# Nanobody design against an Armatimonadota transcriptional regulator

The surface this nanobody covers is made of two helices, the end of a strand and the neighbouring loops, and it mixes acidic side chains with hydrophobic ones. It belongs to a transcriptional regulator from an Armatimonadota bacterium, possibly a single domain of that protein. All structures and binding changes here come from computation, not from lab measurements.

Target sequence: MKLLTIIYDSGIDETMMDLVESLGVSGWTKLSDLLGSGGRGPKLNSAIFPGTNHLLLVAVPDDQVERIRLALRRLQSEFRLKPGITLLCQDVEMLP

Starting nanobody: QVQLVESGGGLVQPGGSLRLSCAASGFTGRITRRGWYRQAPGKQRELVARFTIFGSIKYADSVKGRFTISGDNAKNTVYLQMNSLKPEDTAVYYCNARAYDDDYYYETYYYWGQGTQVTVSS

This is the structural model for those sequences.
């Protein structure tokens, strides 16, 4: 089983959630309005450095990871100004 | 500038059919969701059917199996085929689109048509 961590520009949240719905993912946890800094500069929710990220945690079977990765890259390509989407993947064991 | 124009409403007997159309124009950003809502007198506007750019389709329970949403990308038009119409389907039907302004902040905008009346009565 894999834990996917999806960090993305909060501005695309509605479209990200439409994608997650279409992928048939059974469950997710979202952290909203996160501050950070990356390749697009700081996001501090301020006048000088506006914006935030959201983070999704999704546990999926190993054979779903590539399908989700490709779907996220296709989502990213739907926008003229490529939004930031970071996908991290870790091995996990879901305990009863 | 941005326009959604509905057509195809009218008066029909129970069990009849209508096909609604919604033509979109003037959009400069990406349309990510399109659909139909309806509002009967004294009621809140409710979702009828919508689809996303990812191919996900959702219908209200009350119309499943009777209504079909579809699109024609060449004409930038969305359709609602309404079959087996019932008196409770009487409402003003509104076309809706969700679009991004993807210049700087990815701001989401919701656009509505003026509505088309559908009346189902004997």
């Amino acid at each position: 089983m894999k834990l996917l961590t999806i960090i993305y520009d909060s501005g695309i949240d509605e479209t990200m959630m439409d994608l997650v719905e279409s992928l048939g993912v059974s469950g997710w946890t979202k952290l909203s309005d996160l501050l950070g800094s990356g390749g697009r500069g700081p996001k501090l929710n301020s006048a000088i450095f506006p914006g935030t990220n959201h983070l999704l945690l999704v546990a999926v079977p190993d054979d779903q990871v590539e399908r989700i990765r490709l779907a996220l890259r296709r989502l990213q390509s739907e926008f003229r100004l490529k939004p930031g989407i970071t996908l991290l993947c870790q091995d996990v064991e879901m305990l009863p | 500038q941005v326009q959604l124009v509905e057509s195809g409403g009218g008066l029909v007997q129970p069990g009849g059919s209508l096909r609604l159309s919604c033509a979109a124009s003037g959009f400069t950003g990406r349309i990510t969701r399109r659909g139909w809502y309806r509002q009967a007198p004294g009621k809140q506007r409710e979702l009828v059917a919508r689809f996303t750019i990812f191919g996900s389709i959702k219908y209200a329970d009350s119309v499943k199996g009777r209504f079909t949403i579809s699109g024609d990308n060449a004409k930038n038009t969305v359709y609602l085929q309404m079959n087996s119409l019932k008196p409770e389907d009487t409402a003003v039907y509104y076309c809706n689109a969700r679009a991004y302004d993807d210049d700087y902040y990815y701001e989401t905008y919701y656009y509505w048509g003026q509505g088309t009346q559908v009346t189902v009565s004997s």

Numbering is sequential along each chain and follows no antibody scheme. Each mutant is built on, and compared with, the working design, meaning the best one so far.

## D103T

Binder Asp103 lies in CDR3 and has no assignable contacts, because the starting nanobody cannot be placed reliably. The predicted effect of D103T is a tighter hold, and this mutant becomes the working design. Thr103 only grazes target Leu81, so shedding a negative charge near an acidic surface may matter more than the contact.

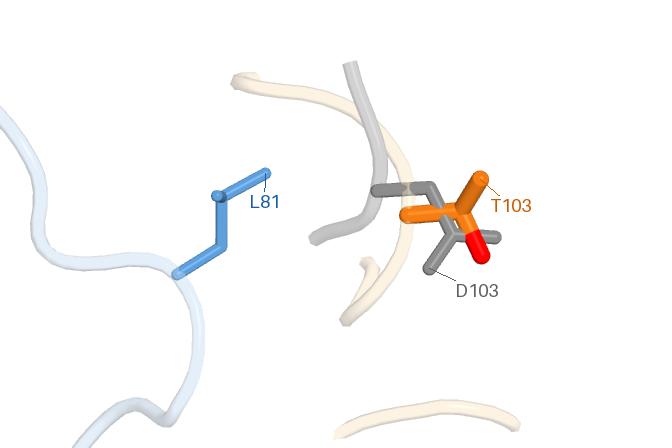
D103T beside target Leu81, with the old side chain gray, the new one orange and the target blue. Throughout, dashed lines are the polar contacts of just the one model drawn; only those that persist from model to model count as bonds in the text.

## R30L/S56T/Y106W

In CDR1, Arg30 forms a salt bridge with target Glu78 and rests on Phe79. CDR2 Ser56 hydrogen-bonds to target Glu21, and CDR3 Tyr106 lies against target Gly11. Following R30L/S56T/Y106W, the complex shows improved predicted binding, and all three changes are kept.

Leu30 packs against target Glu78 and Phe79, while Thr56 skims Glu21 and Ser22. Trp106 spreads over target Asp9, Gly11, Ile12, Phe79 and Leu81 through Pro83, and hydrogen-bonds to the Leu81 backbone. Covering this largely hydrophobic patch plausibly helps, but the pose also shifts, so no single change can be credited.

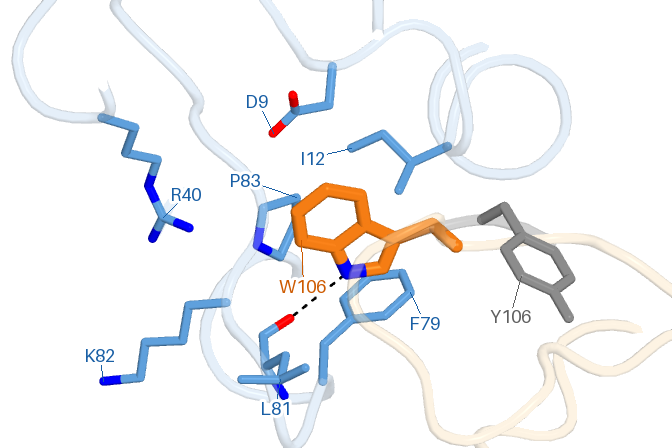
Y106W with target Asp9, Ile12, Phe79, Leu81 and Pro83.

## L30R/D102T/W106Y

Leu30 rests on target Glu78 and Phe79, CDR3 Asp102 pairs with target Arg80, and Trp106 covers the patch around target Ile12. Adding L30R/D102T/W106Y should make binding far weaker, and the mutant is dropped. No reliable pose remains to show which change is responsible.

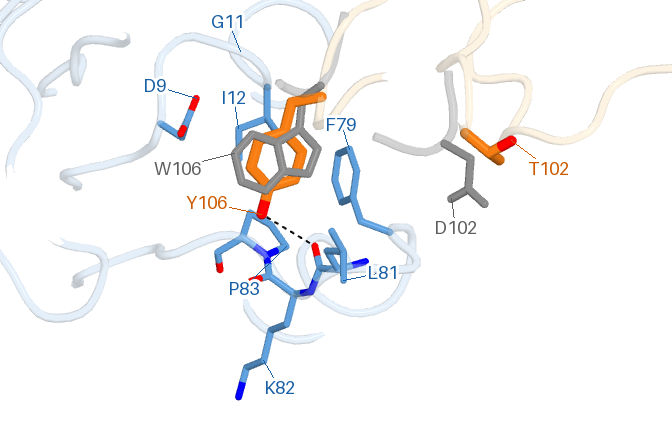
W106Y and D102T with target Ile12, Phe79, Leu81 and Pro83.

## T32G/T52L/I53T

CDR1 Thr32 touches target Thr15. In CDR2, Thr52 touches target Asp18, and Ile53 has no steady partner. The predicted hold with T32G/T52L/I53T is much looser, so the working design stays. The binder cannot be placed with confidence; glycine may loosen CDR1, or leucine may fit poorly against the aspartate.

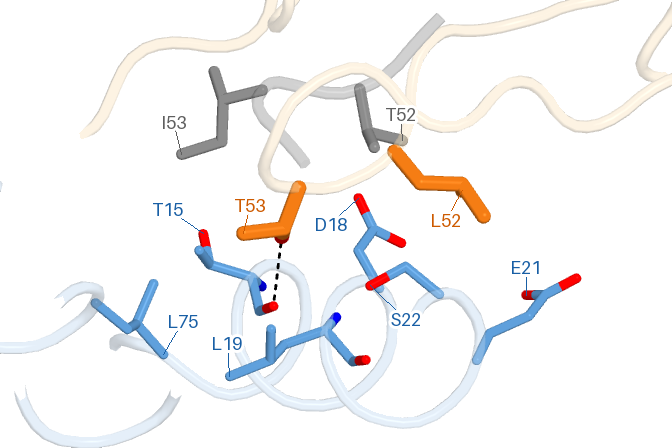
I53T and T52L with target Thr15, Asp18, Leu19 and Leu75.

## K58D/Y100Q/D102T

CDR2 Lys58 brushes target Glu21. CDR3 Tyr100 packs against target Ile12, Thr15 and Phe79 and hydrogen-bonds to Thr15, while Asp102 pairs with target Arg80. Following K58D/Y100Q/D102T, modelled binding improves, and the set is carried forward.

Gln100 keeps the hydrogen bond and most of the packing. Thr102 gives up the salt bridge but lies on target Phe79 and makes backbone-to-backbone hydrogen bonds with Arg80 and Leu81. That pairing may anchor CDR3 well enough to offset putting Asp58 near the like charge of target Glu21.

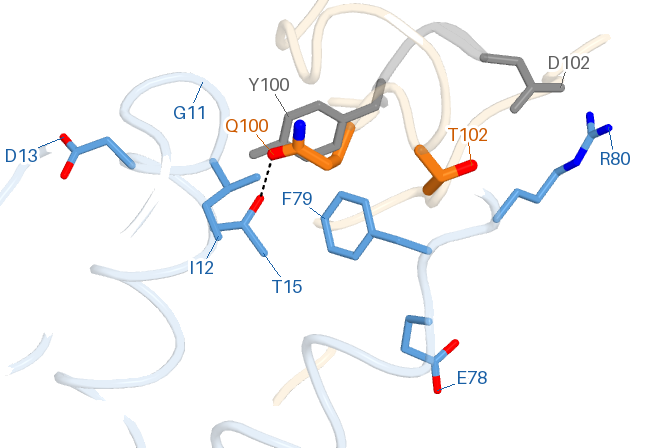
Y100Q and D102T with target Ile12, Thr15, Phe79 and Arg80.

## I53M

Ile53 in CDR2 makes no lasting contact with the target. Adding I53M should make binding tighter, and it joins the working design. The longer, flexible methionine just reaches target Thr15 and Glu78, while binder Thr108 loses a hydrogen bond to target Glu14. Such light contacts do not clearly explain the gain.

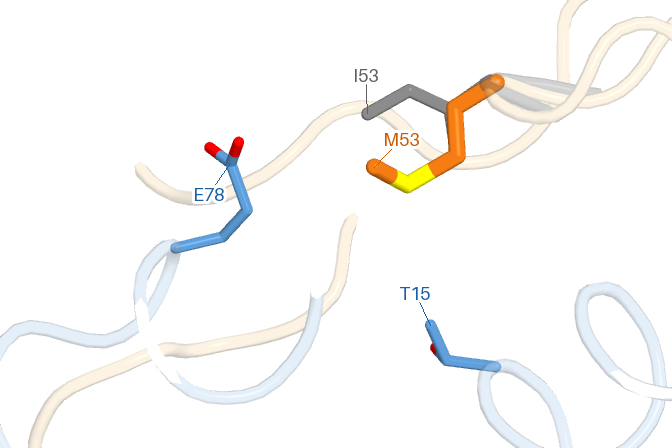
I53M with target Thr15 and Glu78.

## F54N/T108K

CDR2 Phe54 sits against both target helices, touching Thr15, Asp18, Leu19 and Leu75. CDR3 Thr108 grazes target Glu14. The computed effect of F54N/T108K is a far looser hold, and it is rejected. No dependable pose survives. A small polar asparagine probably cannot cover the leucines, though Lys108 may also contribute.

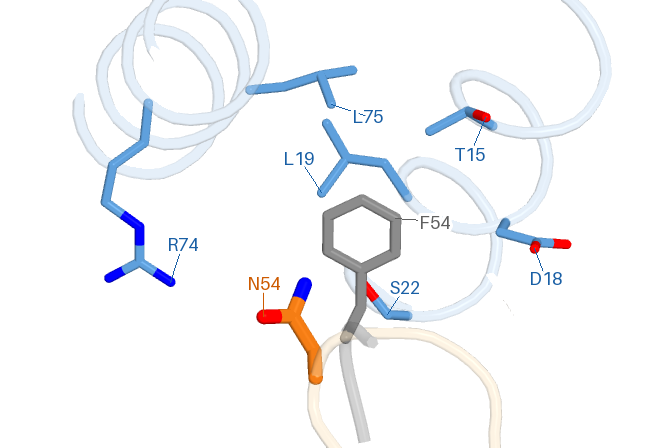
F54N, laid onto the earlier pose, with target Thr15, Asp18, Leu19 and Leu75.

## Y110F

CDR3 Tyr110 hydrogen-bonds to target Glu14. Following Y110F, predicted binding is about the same, and tyrosine stays. Without the hydroxyl, the ring only skims Glu14, which suggests that this hydrogen bond is worth little.

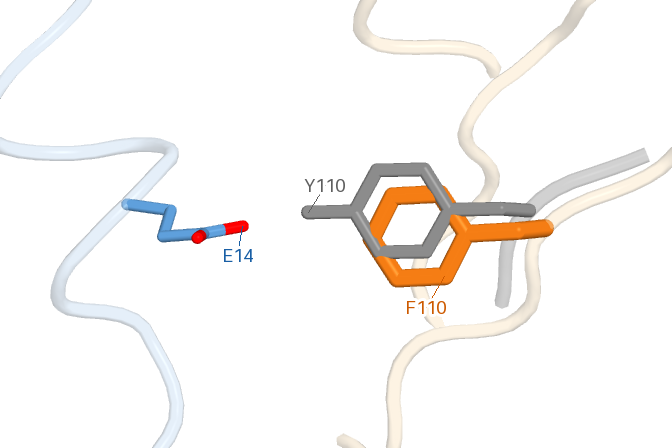
Y110F beside target Glu14.

## T56V/R98P/Y110W

Thr56 lightly touches target Glu21 and Ser22. CDR3 Arg98 forms a salt bridge with target Glu14, which Tyr110 also hydrogen-bonds. Adding T56V/R98P/Y110W should weaken binding greatly, and none of the changes is kept.

Val56 packs more closely, but Pro98 has no steady contact and Trp110 hardly reaches Glu14. Binder Arg33 takes over the salt bridge, evidently without rescuing the mutant. Proline may also distort the base of CDR3.

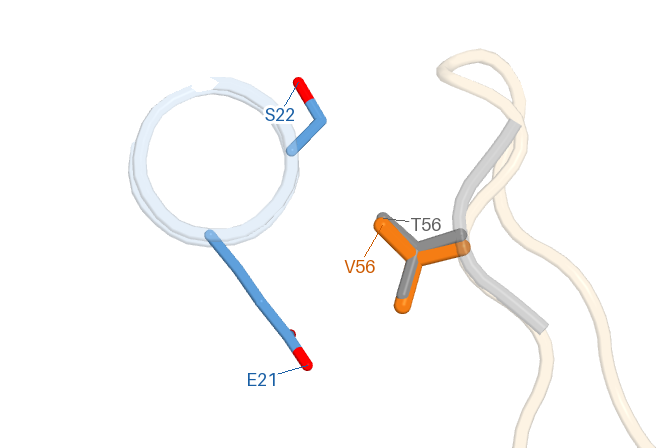
T56V with target Glu21 and Ser22.

## L30F/T52N/T56F

Leu30 contacts target Glu78, binder Thr52 contacts target Asp18, and Thr56 skims target Glu21 and Ser22. With L30F/T52N/T56F, the predicted hold is much looser, and the mutant is set aside.

Phe30 stays on Glu78, Asn52 adds a hydrogen bond to the Asp18 backbone, and Phe56 lies against Glu21 and Ser22. Binder Gln100 leaves target Ile12, but the contacts do not account for so large a loss.

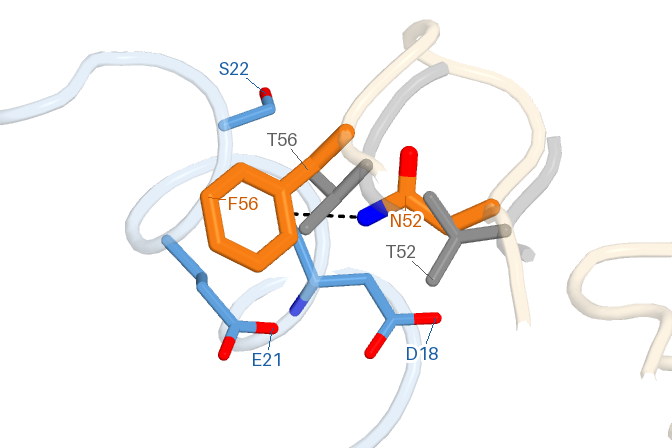
T52N and T56F with target Asp18, Glu21 and Ser22.

## F54Y

Phe54 lies against target Thr15, Asp18, Leu19 and Leu75. Following F54Y, the complex shows impaired predicted binding, so phenylalanine remains. Tyr54 loses target Leu75 and touches Ser22 instead. The hydroxyl probably steers the ring away from the hydrophobic part of the site.

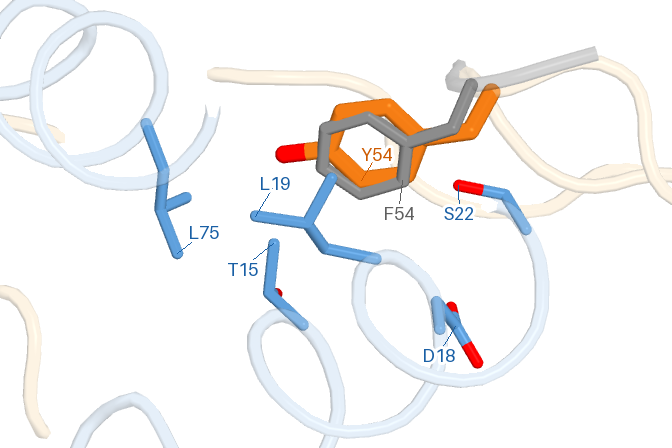
F54Y with target Thr15, Asp18, Leu19, Ser22 and Leu75.

## R33Y/W106Y

CDR1 Arg33 forms a salt bridge with target Asp18, and Trp106 covers the target's Ile12 patch. Adding R33Y/W106Y should make binding weaker, and the pair is discarded. Tyr106 retains most of the patch, but Tyr33 finds no steady partner, and binder Arg98 loses its salt bridge to target Glu14. Leaving both helix acids unpaired is a likely cost.

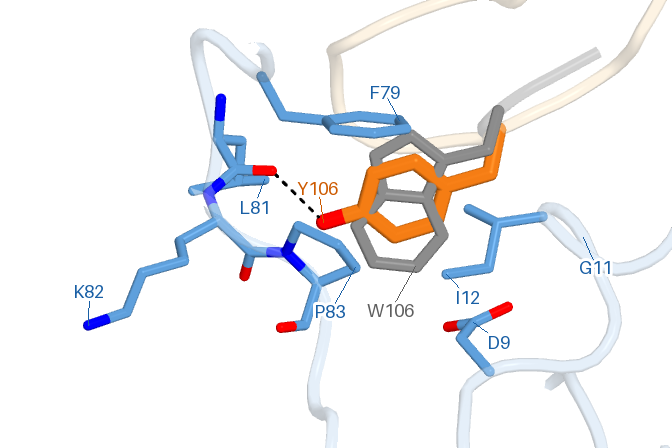
W106Y with target Asp9, Ile12, Phe79, Leu81 and Pro83.

## W106Y

Here Trp106, which spans target Ile12, Phe79, Leu81 and their neighbours, changes alone. The modelled hold with W106Y is neither tighter nor looser, and tryptophan stays.

Tyr106 moves to target Ser10, Gly11 and Gly51, hydrogen-bonding to Ser10 and to the backbone of the target's Thr52. Binder Tyr105 steps onto target Asp9 and Gly11. CDR3 seems able to rearrange its aromatics, which points to R33Y as the main cost in the previous mutant.

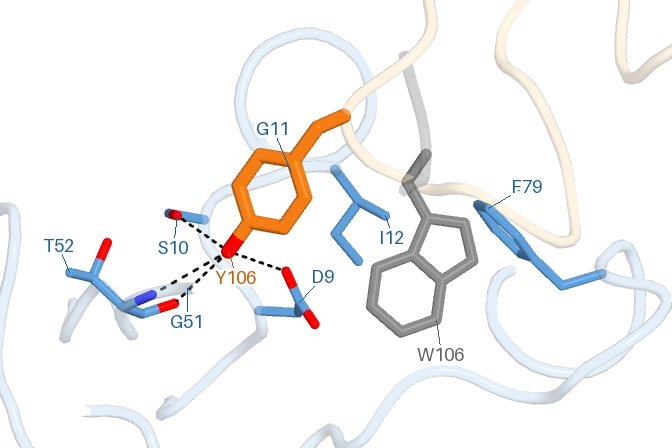
W106Y with target Ser10, Gly11, Gly51 and Thr52.

## F54V

Phe54 bridges target Leu19 and Leu75 and also touches Thr15 and Asp18. Following F54V, predicted binding is severely impaired, and the change is rejected. This one substitution leaves no trustworthy pose. Hydrophobicity alone seems insufficient, as valine is probably too short to span the helices.

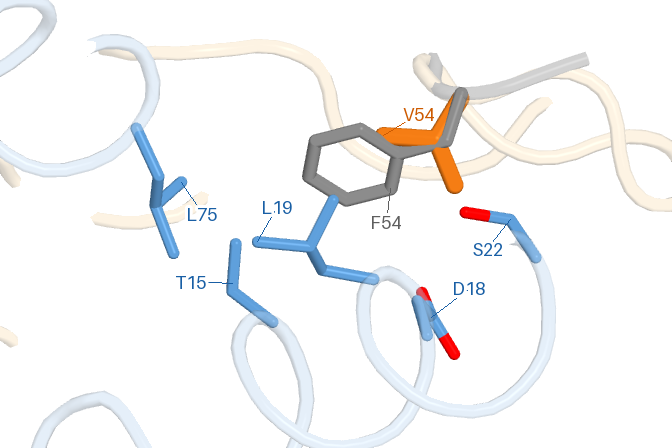
F54V with target Thr15, Asp18, Leu19 and Leu75.

## L30A/T52M/F54A

Leu30 touches target Glu78, binder Thr52 touches target Asp18, and Phe54 occupies the site between the helices. Adding L30A/T52M/F54A should make binding far weaker, so the working design stands. The binder has no reliable placement. Removing the Phe54 ring could explain this, though the other changes are not separated from it.

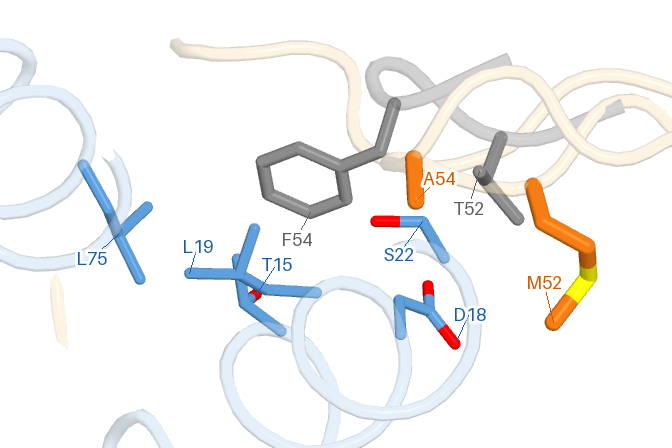
F54A and T52M, laid onto the earlier pose, with target Thr15, Asp18, Leu19 and Leu75.

## T32K

Thr32 rests against target Thr15. T32K leaves the predicted hold about the same and is not adopted. Lys32 gains a salt bridge to target Glu14 and a hydrogen bond to Thr15, but CDR3 loses contacts with target Asp9, Ile12 and Arg80. The gains and losses may cancel.

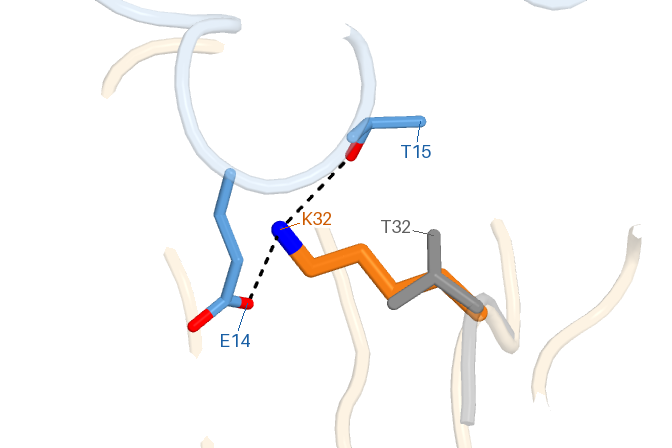
T32K with target Glu14 and Thr15.

## F54L/T103V/W106S

Phe54 spans the target helices, Thr103 lies against target Arg80, and Trp106 covers the target's Ile12 patch. Following F54L/T103V/W106S, computed binding falls sharply, and the mutant is dropped. No credible pose is found, perhaps because aromatic rings disappear from both hydrophobic sites at once.

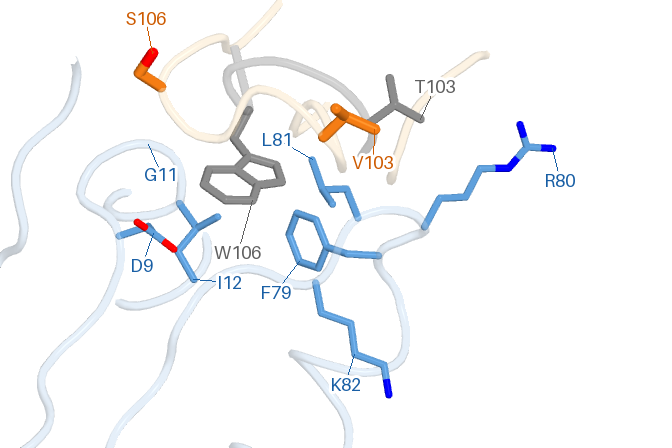
W106S and T103V, laid onto the earlier pose, with target Ile12, Phe79, Arg80 and Leu81.

## L30R

Leu30 packs against target Glu78. Adding L30R should make binding much weaker, and leucine stays. Arg30 forms a salt bridge with Glu78, but binder Thr102 loses its packing on target Phe79 and its backbone bond to Leu81. The long charged side chain appears to unsettle CDR3, which may also explain the result for L30R/D102T/W106Y.

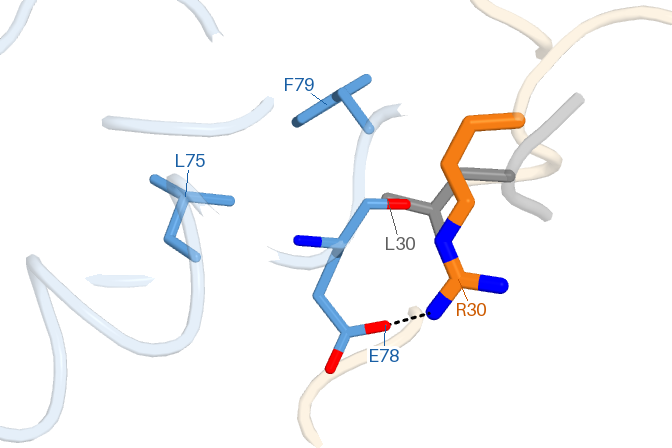
L30R with target Leu75, Glu78 and Phe79.

## G29F/T108V

CDR1 Gly29 has no steady target contact, and Thr108 only brushes target Glu14. The predicted effect of G29F/T108V is a tighter hold, and both changes are kept.

Neither new side chain touches the target steadily, so the effect is probably indirect, through loop shape. Binder Leu30 regains target Phe79, Met53 settles on target Glu78, and Tyr105 hydrogen-bonds to target Asp9. Contacts from binder Thr32, Gln100 and Thr103 are lost.

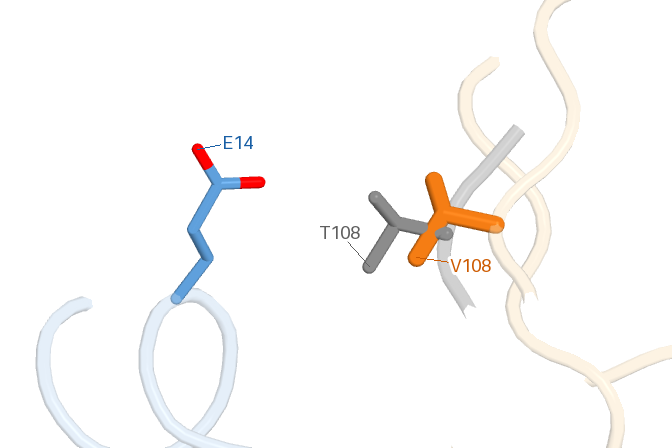
T108V beside target Glu14.

## The final design

The G29F/T108V mutant is the best overall, with a confidently modelled interface and far better predicted binding than the start. In this model, binder Tyr105 covers the patch that Trp106 held earlier.

Final nanobody: QVQLVESGGGLVQPGGSLRLSCAASGFTFLITRRGWYRQAPGKQRELVARFTMFGTIDYADSVKGRFTISGDNAKNTVYLQMNSLKPEDTAVYYCNARAQDTTYYWEVYYYWGQGTQVTVSS

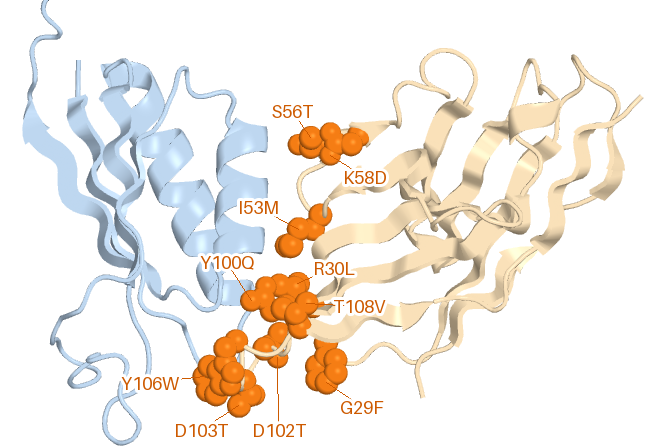
The final complex, with the target pale blue, the binder pale orange and the side chains that differ from the start as orange spheres.

## What the target wants

The predictions favor aromatic cover at two sites. Binder position 54 needs phenylalanine against target Leu19 and Leu75, where tyrosine is worse and valine far worse. A CDR3 aromatic, at 105 or 106, belongs over target Ile12, Phe79 and Leu81.

Around these, the models favor arginines at binder 33 and 98, facing target Asp18 and Glu14, and leucine at 30 against target Glu78 and Phe79. In CDR3, Gln100 hydrogen-bonds to target Thr15, and Thr102 pairs with the backbone of target Arg80 and Leu81. Methionine is preferred to isoleucine at binder 53, and threonine to aspartate at 103.

The predictions argue against shrinking Phe54, replacing either arginine or putting arginine at binder 30. An added salt bridge brings no predicted gain here when it comes at the expense of CDR3 contacts.